Designing a Minibinder for a Plant Leucine-Rich Repeat Protein

The target is a leucine-rich repeat-containing N-terminal plant-type domain-containing protein from Brassicaceae.

Target sequence: MSLDNWKPAQTYYYDFIDLSENEISGSPARFLNQTEFLVEFKAAGNKLRFDMEKLTFSKTLTTLDLSRNLGFGKVPATVAGLQTLNVSQNHLCGKLPATKFPASAFAGNDCLCGSPLSPCKV

Starting binder sequence: MDGIFEILEAILAYLIKKQGLPERIRIKPIPELNGVIIDISLDDDEYRVFIEEKDDAIPISIEKQ

In silico complex, binder last:
């Protein structure tokens, strides 16, 4: 099943979505962009493939867990608006933005660097 | 199960005509079956939907908690 195929009805206000551990494919990008009033999105342990740098989040989103997926790219500075982030065990790479999140939120990626992880090599 | 999100939207349309906004949706696999459980919270009500793919059918049951 593919998250690209979810076309949520515009009359619904989804607050809390948990799709964790479901082998879902596709990208969360369209759903996250189009879902106003979303507070929490969890899709850990799926087959999602996405460019993390291109994800956009509603202002209401506080919790994002995309751990154990096939995400790539850099972590965007816009994650600073979240209260809880977990993007561990993906294929992300690049310098982290200034962040309040613990190292465990970023662990198990391909080549992330910068605090709270090891410094980036020159 | 390819049609799970279409099924979810149809179930929501049915339930919401009784007044309410979805607050929480959780989809979980059923380990020993080719199917899923969908937990839906709407206002004061909780629903559990069982969806199992069998042969040439997709039986669906909805239980109010």
């Amino acid at each position: 099943m593919s998250l690209d195929n979810w076309k949520p009805a515009q009359t619904y206000y989804y607050d809390f979505i948990d799709l964790s551990e479901n082998e879902i494919s596709g990208s969360p990008a369209r759903f996250l962009n189009q879902t106003e009033f979303l507070v929490e999105f969890k899709a850990a342990g799926n087959k999602l493939r996405f460019d993390m740098e291109k994800l956009t989040f509603s202002k209401t989103l506080t919790t994002l867990d995309l751990s154990r997926n096939l995400g790539f790219g850099k972590v965007p500075a816009t994650v600073a608006g979240l209260q809880t982030l977990n993007v561990s065990q993906n294929h992300l790479c690049g310098k982290l933005p200034a962040t309040k999140f613990p190292a465990s939120a970023f662990a198990g990626n391909d080549c992330l660097c910068g605090s709270p992880l090891s410094p980036c090599k020159v | 199960m390819d049609g799970i999100f279409e099924i979810l939207e149809a179930i929501l349309a049915y339930l919401i005509k009784k007044q309410g906004l979805p607050e929480r949706i959780r989809i979980k696999p059923i380990p020993e079956l080719n199917g899923v459980i969908i937990d839906i919270s709407l206002d004061d009500d909780e629903y559990r939907v069982f969806i199992e793919e069998k042969d040439d059918a997709i039986p669906i049951s909805i239980e109010k908690q």

All structures and binding effects described here are computed predictions, not experimental measurements.

The first step replaces L with F at position 21 of the binder, a loop site where leucine rests against target Y13. The variant ranks better and becomes the parent, the best design so far, on which further replacements are made. F21 touches the same tyrosine, and its aromatic ring may offer a broader packing surface.

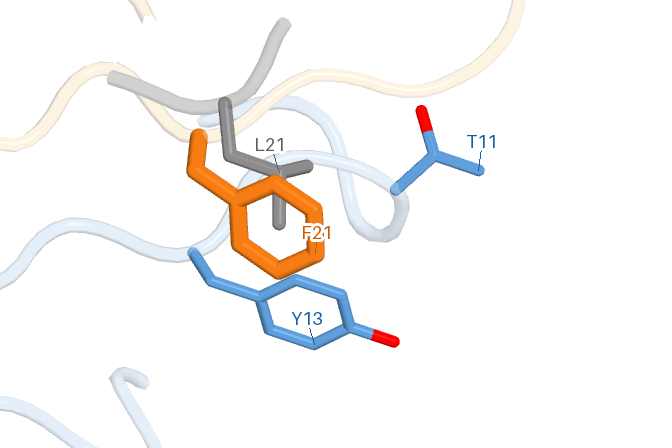
L to F at position 21 near target T11 and Y13, with the old side chain gray, the new one orange and target residues blue. Here and below, any dashes link polar atoms that lie close in one sampled model; only those that persist from model to model count as bonds in the text.

The next step combines F to V at position 5 with R to L at position 26. F5, in the binder's first helix, packs against target S2, L3, W6, L19 and I24, while R26, in its first strand, forms a salt bridge with target D18. The pair is expected to reduce affinity sharply and is discarded. No reliable binding pose emerges. Valine has far less reach than phenylalanine and leucine carries no charge, so either replacement could be responsible.

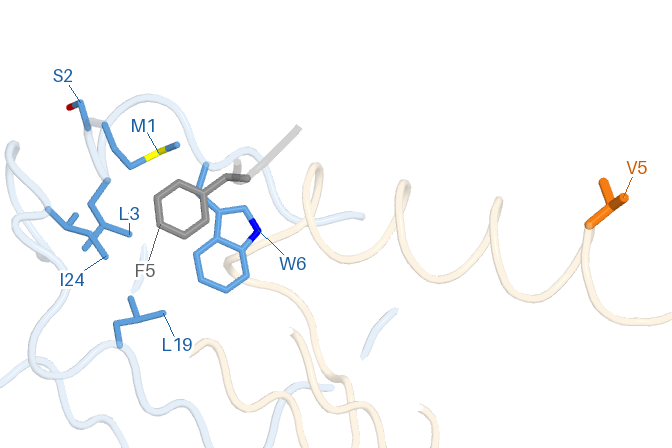
F to V at position 5, overlaid on the parent's pose, with target M1, S2, L3, W6, L19 and I24.

D to N at position 2 comes next, together with L to A at position 8. The loop residue D2 only grazes target M1, whereas L8 in the helix lies against target W6. This variant ranks far worse, and the parent stands. The model cannot place it with confidence. Lost hydrophobic cover for the tryptophan is a plausible cause, although position 2 may contribute.

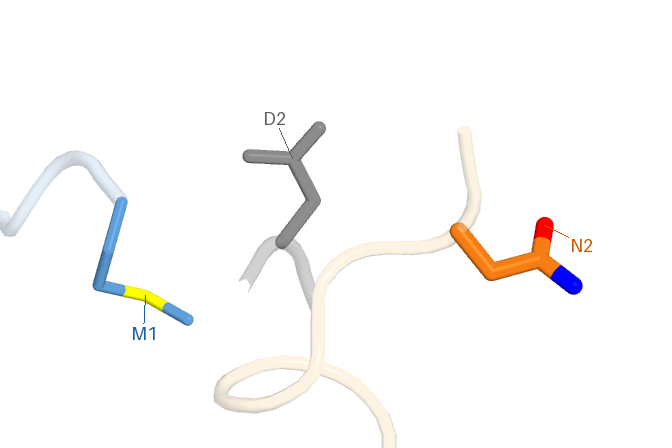
D to N at position 2, overlaid on the parent's pose, with target M1.

Two helix sites then change: E to S at position 9 and L to Y at position 12. E9 hydrogen-bonds to target W6, Y14 and the backbone of A9, and packs against W6 and P8. L12 contacts target Y12 and Y14. The predicted effect is strongly negative, so neither replacement is kept. With no dependable pose, the reason is uncertain: serine may be too short to reach glutamate's partners, or the added tyrosine may crowd the target's rings.

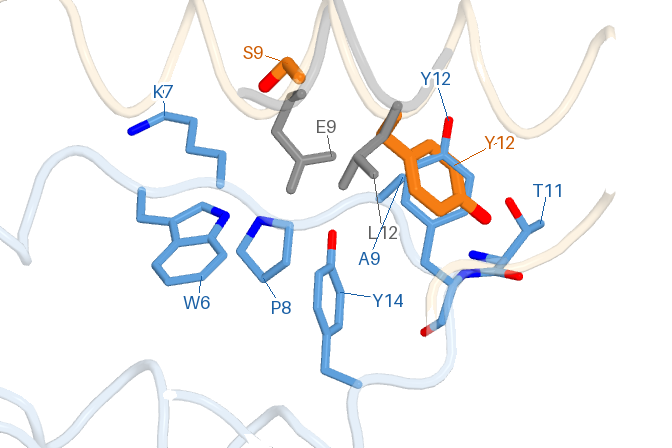
E to S at position 9 and L to Y at position 12, overlaid on the parent's pose, with target residues including W6, Y12 and Y14.

E to D at position 23 shortens a loop residue whose backbone hydrogen-bonds to that of target F16. The variant ranks about the same, and the parent is retained. D23 adds backbone pairing with target D15 but sits near its like charge, and binder I25 loses contact with target I17. These effects may cancel, or the side chain may matter little where the backbone makes the bonds.

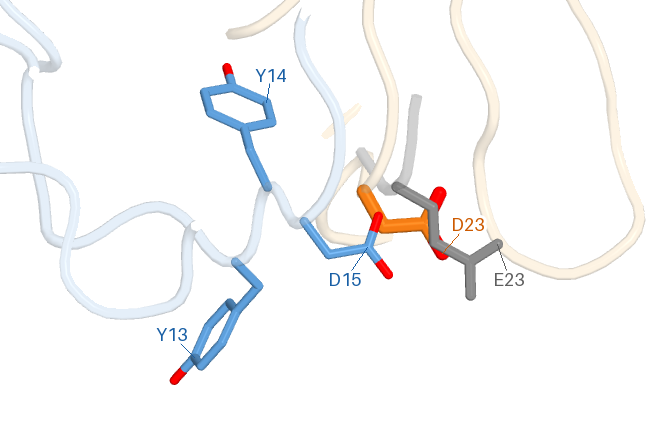
E to D at position 23, with target Y13, Y14 and D15.

The following step pairs R to G at position 24 with V to A at position 49. R24, in the loop before the first strand, packs against target F16; V49, in the third strand, has no persistent target contact. The pair is expected to enhance affinity and is carried forward. G24 only brushes target Y14 and F16, and A49 stays off the interface. Binder S41 now meets F16, while binder L12 and I25 lose packing on target Y14 and I17, respectively. Glycine may let the loop settle more comfortably, but its effect cannot be separated from alanine's.

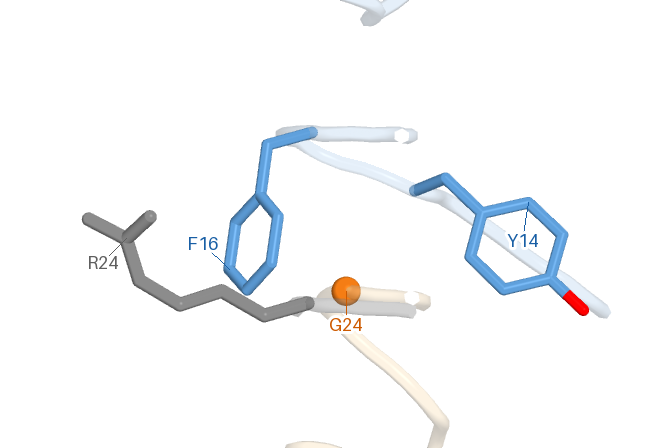
R to G at position 24, with target Y14 and F16.

F to Y at position 21 is then tried with R to K at position 26. In this parent, F21 makes no lasting contact, while R26 packs against target F16 and D18 and forms salt bridges with D18 and E40. The result is expected to be a much weaker binder and is set aside. Y21 reaches target T11 and Y13, but K26 keeps only the packing on D18. The missing salt bridges are a likely cost, since lysine lacks arginine's broad, branched charged group, though the tyrosine may share responsibility.

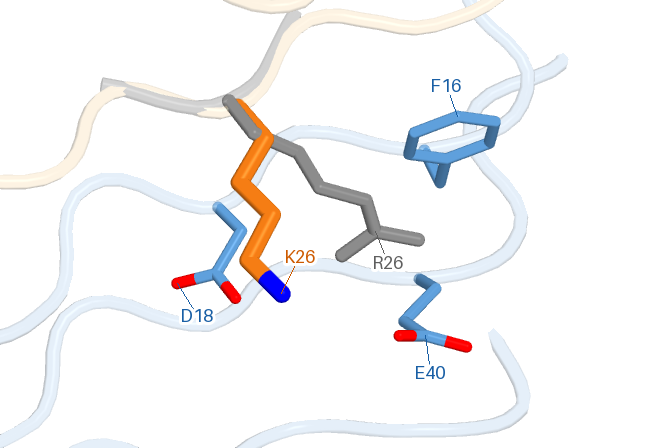
R to K at position 26, with target F16, D18 and E40.

Next come E to D at position 9 and N to G at position 34. E9 here hydrogen-bonds to target W6 and packs against W6 and P8; the loop residue N34 has no stable contact. Predicted affinity is essentially unchanged, and the parent stays. D9 gives up the packing but preserves the hydrogen bond, suggesting that a shorter acid can serve. G34 remains uninvolved. Elsewhere, binder F21 and I25 gain contacts and F5 loses some.

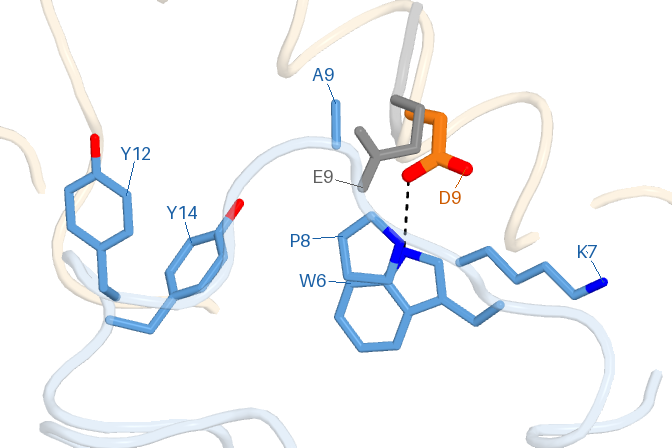
E to D at position 9, with target residues including W6, P8 and Y14.

Another step joins E to Q at position 23 with I to A at position 27. E23 pairs with the backbone of target D15 and F16, close to the charge of D15. I27, in the first strand, makes backbone hydrogen bonds to target D18 and N22 and packs against L19 and N22. The variant ranks much worse and is dropped. It has no credible pose. Glutamine should relieve charge repulsion, so suspicion falls mainly on alanine, which offers less packing surface and favors strands less than isoleucine does.

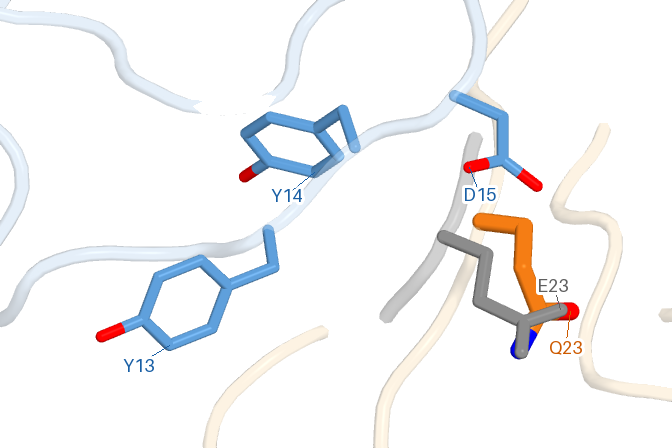
E to Q at position 23, with target Y13, Y14 and D15.

L to M at position 12 is tested alongside I to N at position 27. L12 now scarcely touches target Y14, while I27 lies against target L19 and N22. A large drop in affinity is predicted, leaving the parent in place. Again the pose is unresolved. Methionine is the more conservative replacement, so polar asparagine beside the target's leucine seems the likelier problem.

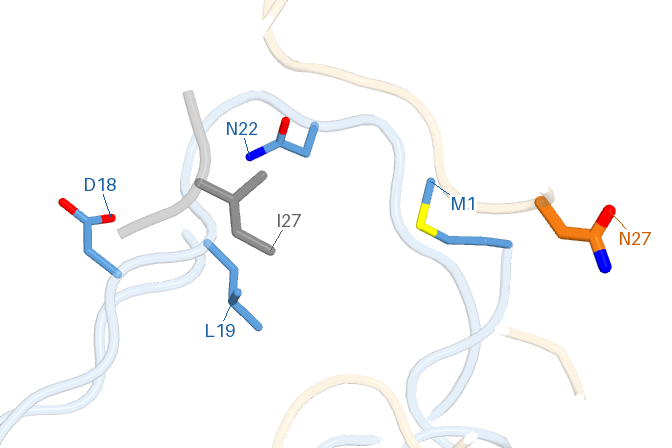
I to N at position 27, overlaid on the parent's pose, with target M1, D18, L19 and N22.

The next variant carries P to K at position 22 and I to K at position 27. The loop residue P22 packs against target Y12 and Y14, and I27 has the strand contacts just described. The predicted effect is heavily negative, and both are rejected. No convincing complex forms in the model. The results at position 27 all fit a need for a sizeable hydrophobic residue, but each includes a second replacement, here one that removes proline's rigidity.

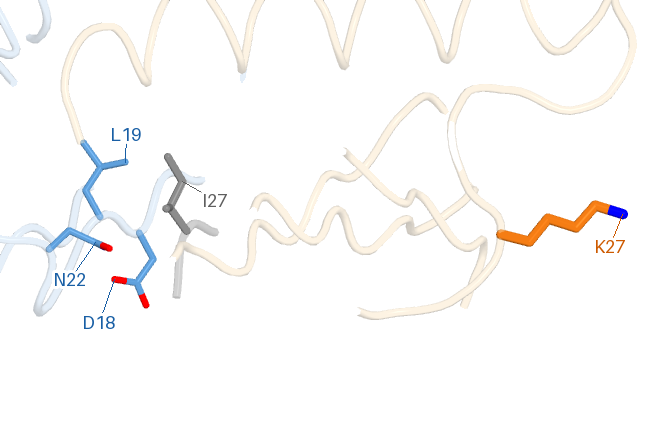
I to K at position 27, overlaid on the parent's pose, with target D18, L19 and N22.

D to L at position 2 is combined with F to L at position 5. D2 lightly touches target M1, and F5 spans target M1, L3, W6, L19 and I24. This design ranks far below the parent and is not kept. L2 makes no sustained contact, L5 no longer reaches L19, and binder E9 trades its hydrogen bond to W6 for one to the backbone of target K7. Leucine may fill this patch less well than a flat ring, though position 2 remains a possible cause.

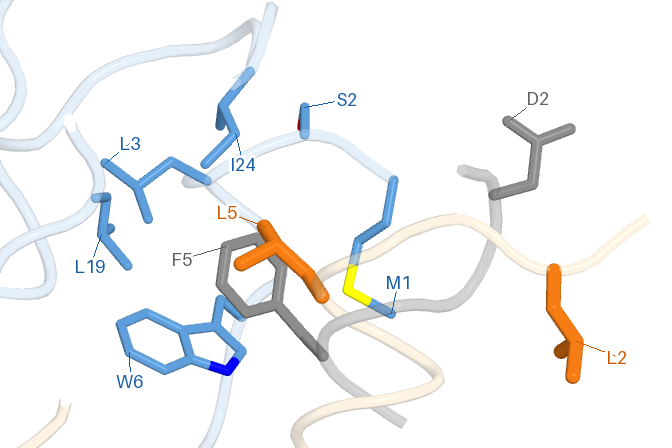
F to L at position 5 and D to L at position 2, with target M1, S2, L3, W6, L19 and I24.

P to A at position 29 alters a first-strand residue that rests on target E21. The variant is expected to be a stronger binder and becomes the parent. The pose shifts, and A29 takes on a role previously held by I27: backbone hydrogen bonds to target D18 and N22, and packing against L19. Proline has no backbone NH to donate, so its removal probably allows the strands to pair in a new alignment. Binder E9 and L12 also regain contact with target Y14, while P22 loses it.

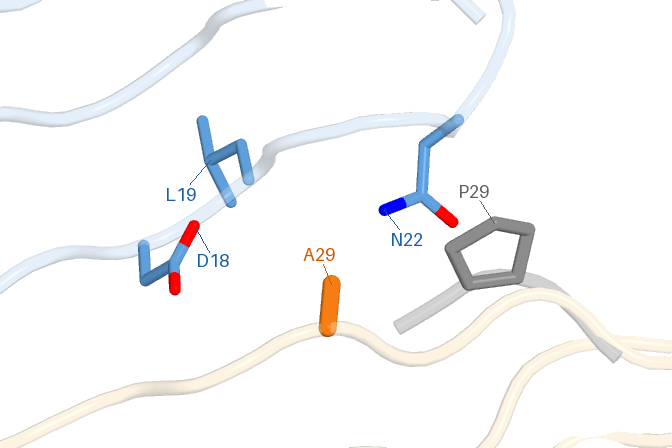
P to A at position 29, with the old binder overlaid on the new pose and target D18, L19 and N22.

L to F at position 8 enlarges a helix residue lying against target W6. The variant ranks worse, so leucine stays. F8 still touches W6, but binder E9 loses its packing on target P8, and binder I25 loses a backbone hydrogen bond to target D15. The bulkier ring may nudge the binder out of position without adding a new partner.

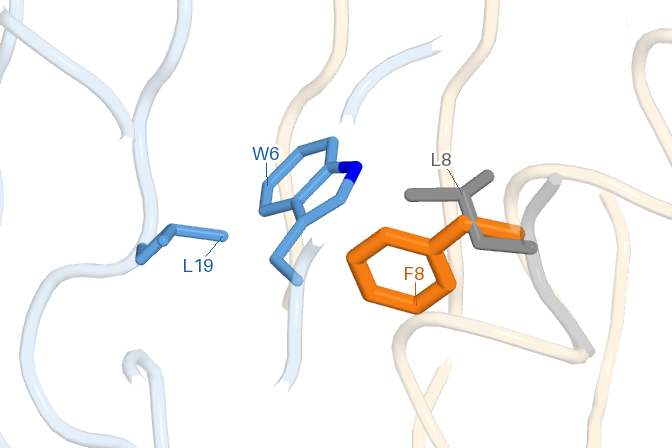
L to F at position 8, with target W6 and L19.

I to M at position 4 accompanies I to F at position 38. I4, in the helix, touches target M1, and I38, in the second strand, has no regular target contact. The predicted effect is positive, and both pass into the parent. M4 still touches M1, which binder F5 now reaches too, while binder I27 loses contact with target Y14. F38 stays off the interface. Flexible methionine may fit better, or phenylalanine may improve the binder's own packing; the contacts do not settle which.

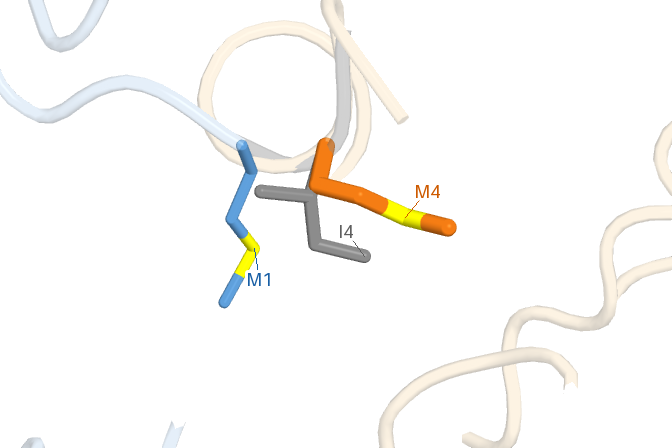
I to M at position 4, with target M1.

The next pair is P to K at position 31 and I to V at position 51. P31, in the first strand, packs against target N22, while I51, in the third, makes no consistent contact. The ranking is about the same, and the parent is unchanged. K31 keeps the packing, adds a backbone hydrogen bond to N22 and touches target E23; V51 stays clear. Binder I27 also gains target W6 and Y14. The contacts do not explain why these additions bring no advantage.

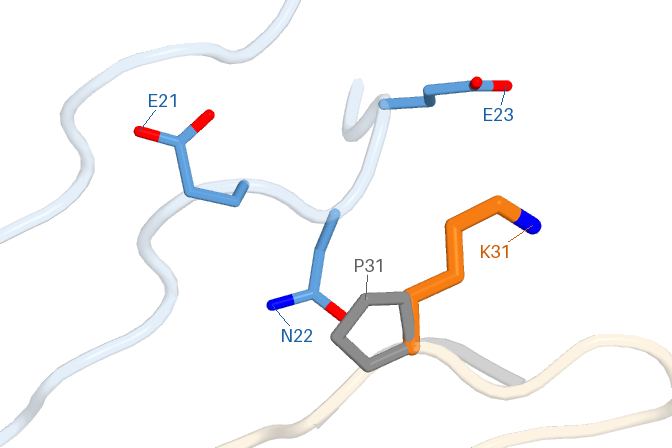
P to K at position 31, with target E21, N22 and E23.

F to T at position 5 is made with A to V at position 13. F5 covers target M1, S2, L3, W6, L19 and I24, while A13, in the same helix, just brushes target Y12. The pair is expected to reduce affinity greatly and is discarded. V13 makes the same faint contact, but T5 reaches only M1 and W6, and binder E9 loses its packing and its bond to the backbone of target A9. As with valine and leucine at position 5, a smaller side chain probably underfills the patch, although none is tested alone.

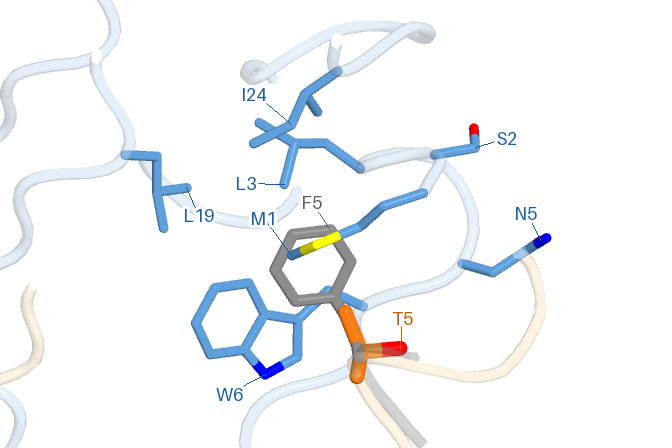
F to T at position 5, with target residues including M1, L3, W6, L19 and I24.

I to E at position 25 changes a strand residue that packs against target Y12, Y13 and Y14 and pairs with the backbone of Y13, D15 and F16. The variant is expected to be a far weaker binder, and isoleucine is retained. The pose shifts: E25 keeps backbone bonds to D15 and F16 but leaves the tyrosines for F16, and binder M4 and F5 lose target M1. A carboxylate is probably ill suited to this aromatic surface, particularly near the acidic D15.

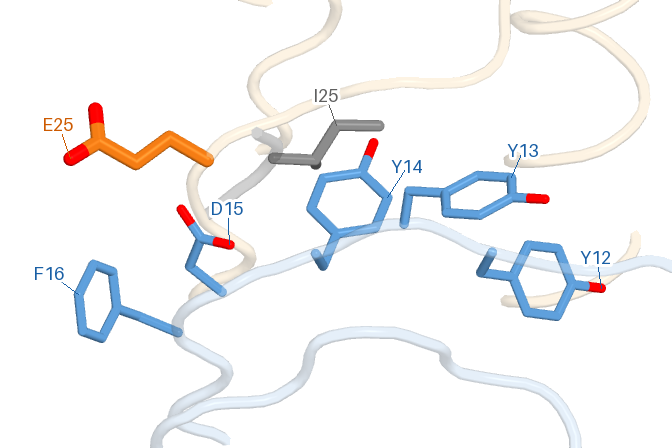
I to E at position 25, with target Y12, Y13, Y14, D15 and F16.

The best design overall ranks far better than the start. It carries I to M at position 4, L to F at 21, R to G at 24, P to A at 29, I to F at 38 and V to A at 49, and its interface is predicted with confidence.

Final binder sequence: MDGMFEILEAILAYLIKKQGFPEGIRIKAIPELNGVIFDISLDDDEYRAFIEEKDDAIPISIEKQ

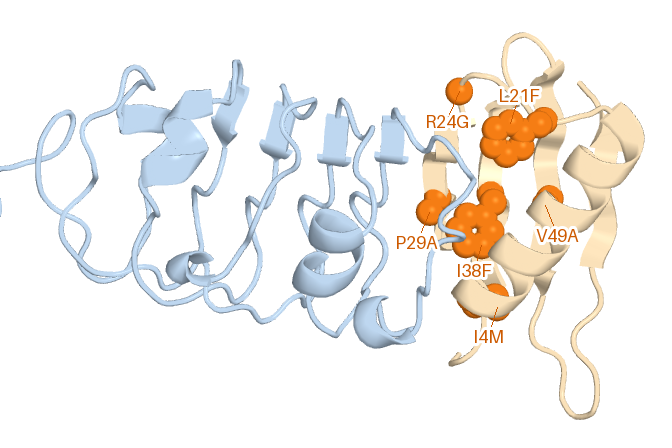
The final complex, with the target pale blue, the binder pale orange and side chains that differ from the start as orange spheres.

The predictions favor a binder that lays a hydrophobic helix face over the target's N-terminal residues and pairs a strand with the target's backbone from Y13 to D18. On the helix, they favor a large aromatic residue at position 5 for the patch around target L3, W6, L19 and I24, leucine rather than phenylalanine at 8, and an acid at 9 to hydrogen-bond with W6. Binder M4 covers target M1, while binder L12, I16 and F21 gather around target Y12.

Along the strand, the preference is for a hydrophobic residue at 25 against the target's tyrosines, and for a residue such as alanine at 29, whose backbone can donate a hydrogen bond. Arginine at 26 and isoleucine at 27, which finally pack against target F16 and I17 respectively, also look worth keeping, though that evidence comes from paired replacements before the strand realigns. The choices to avoid, on these predictions, are a smaller residue at 5, extra bulk at 8, a negative charge at 25 and proline at 29.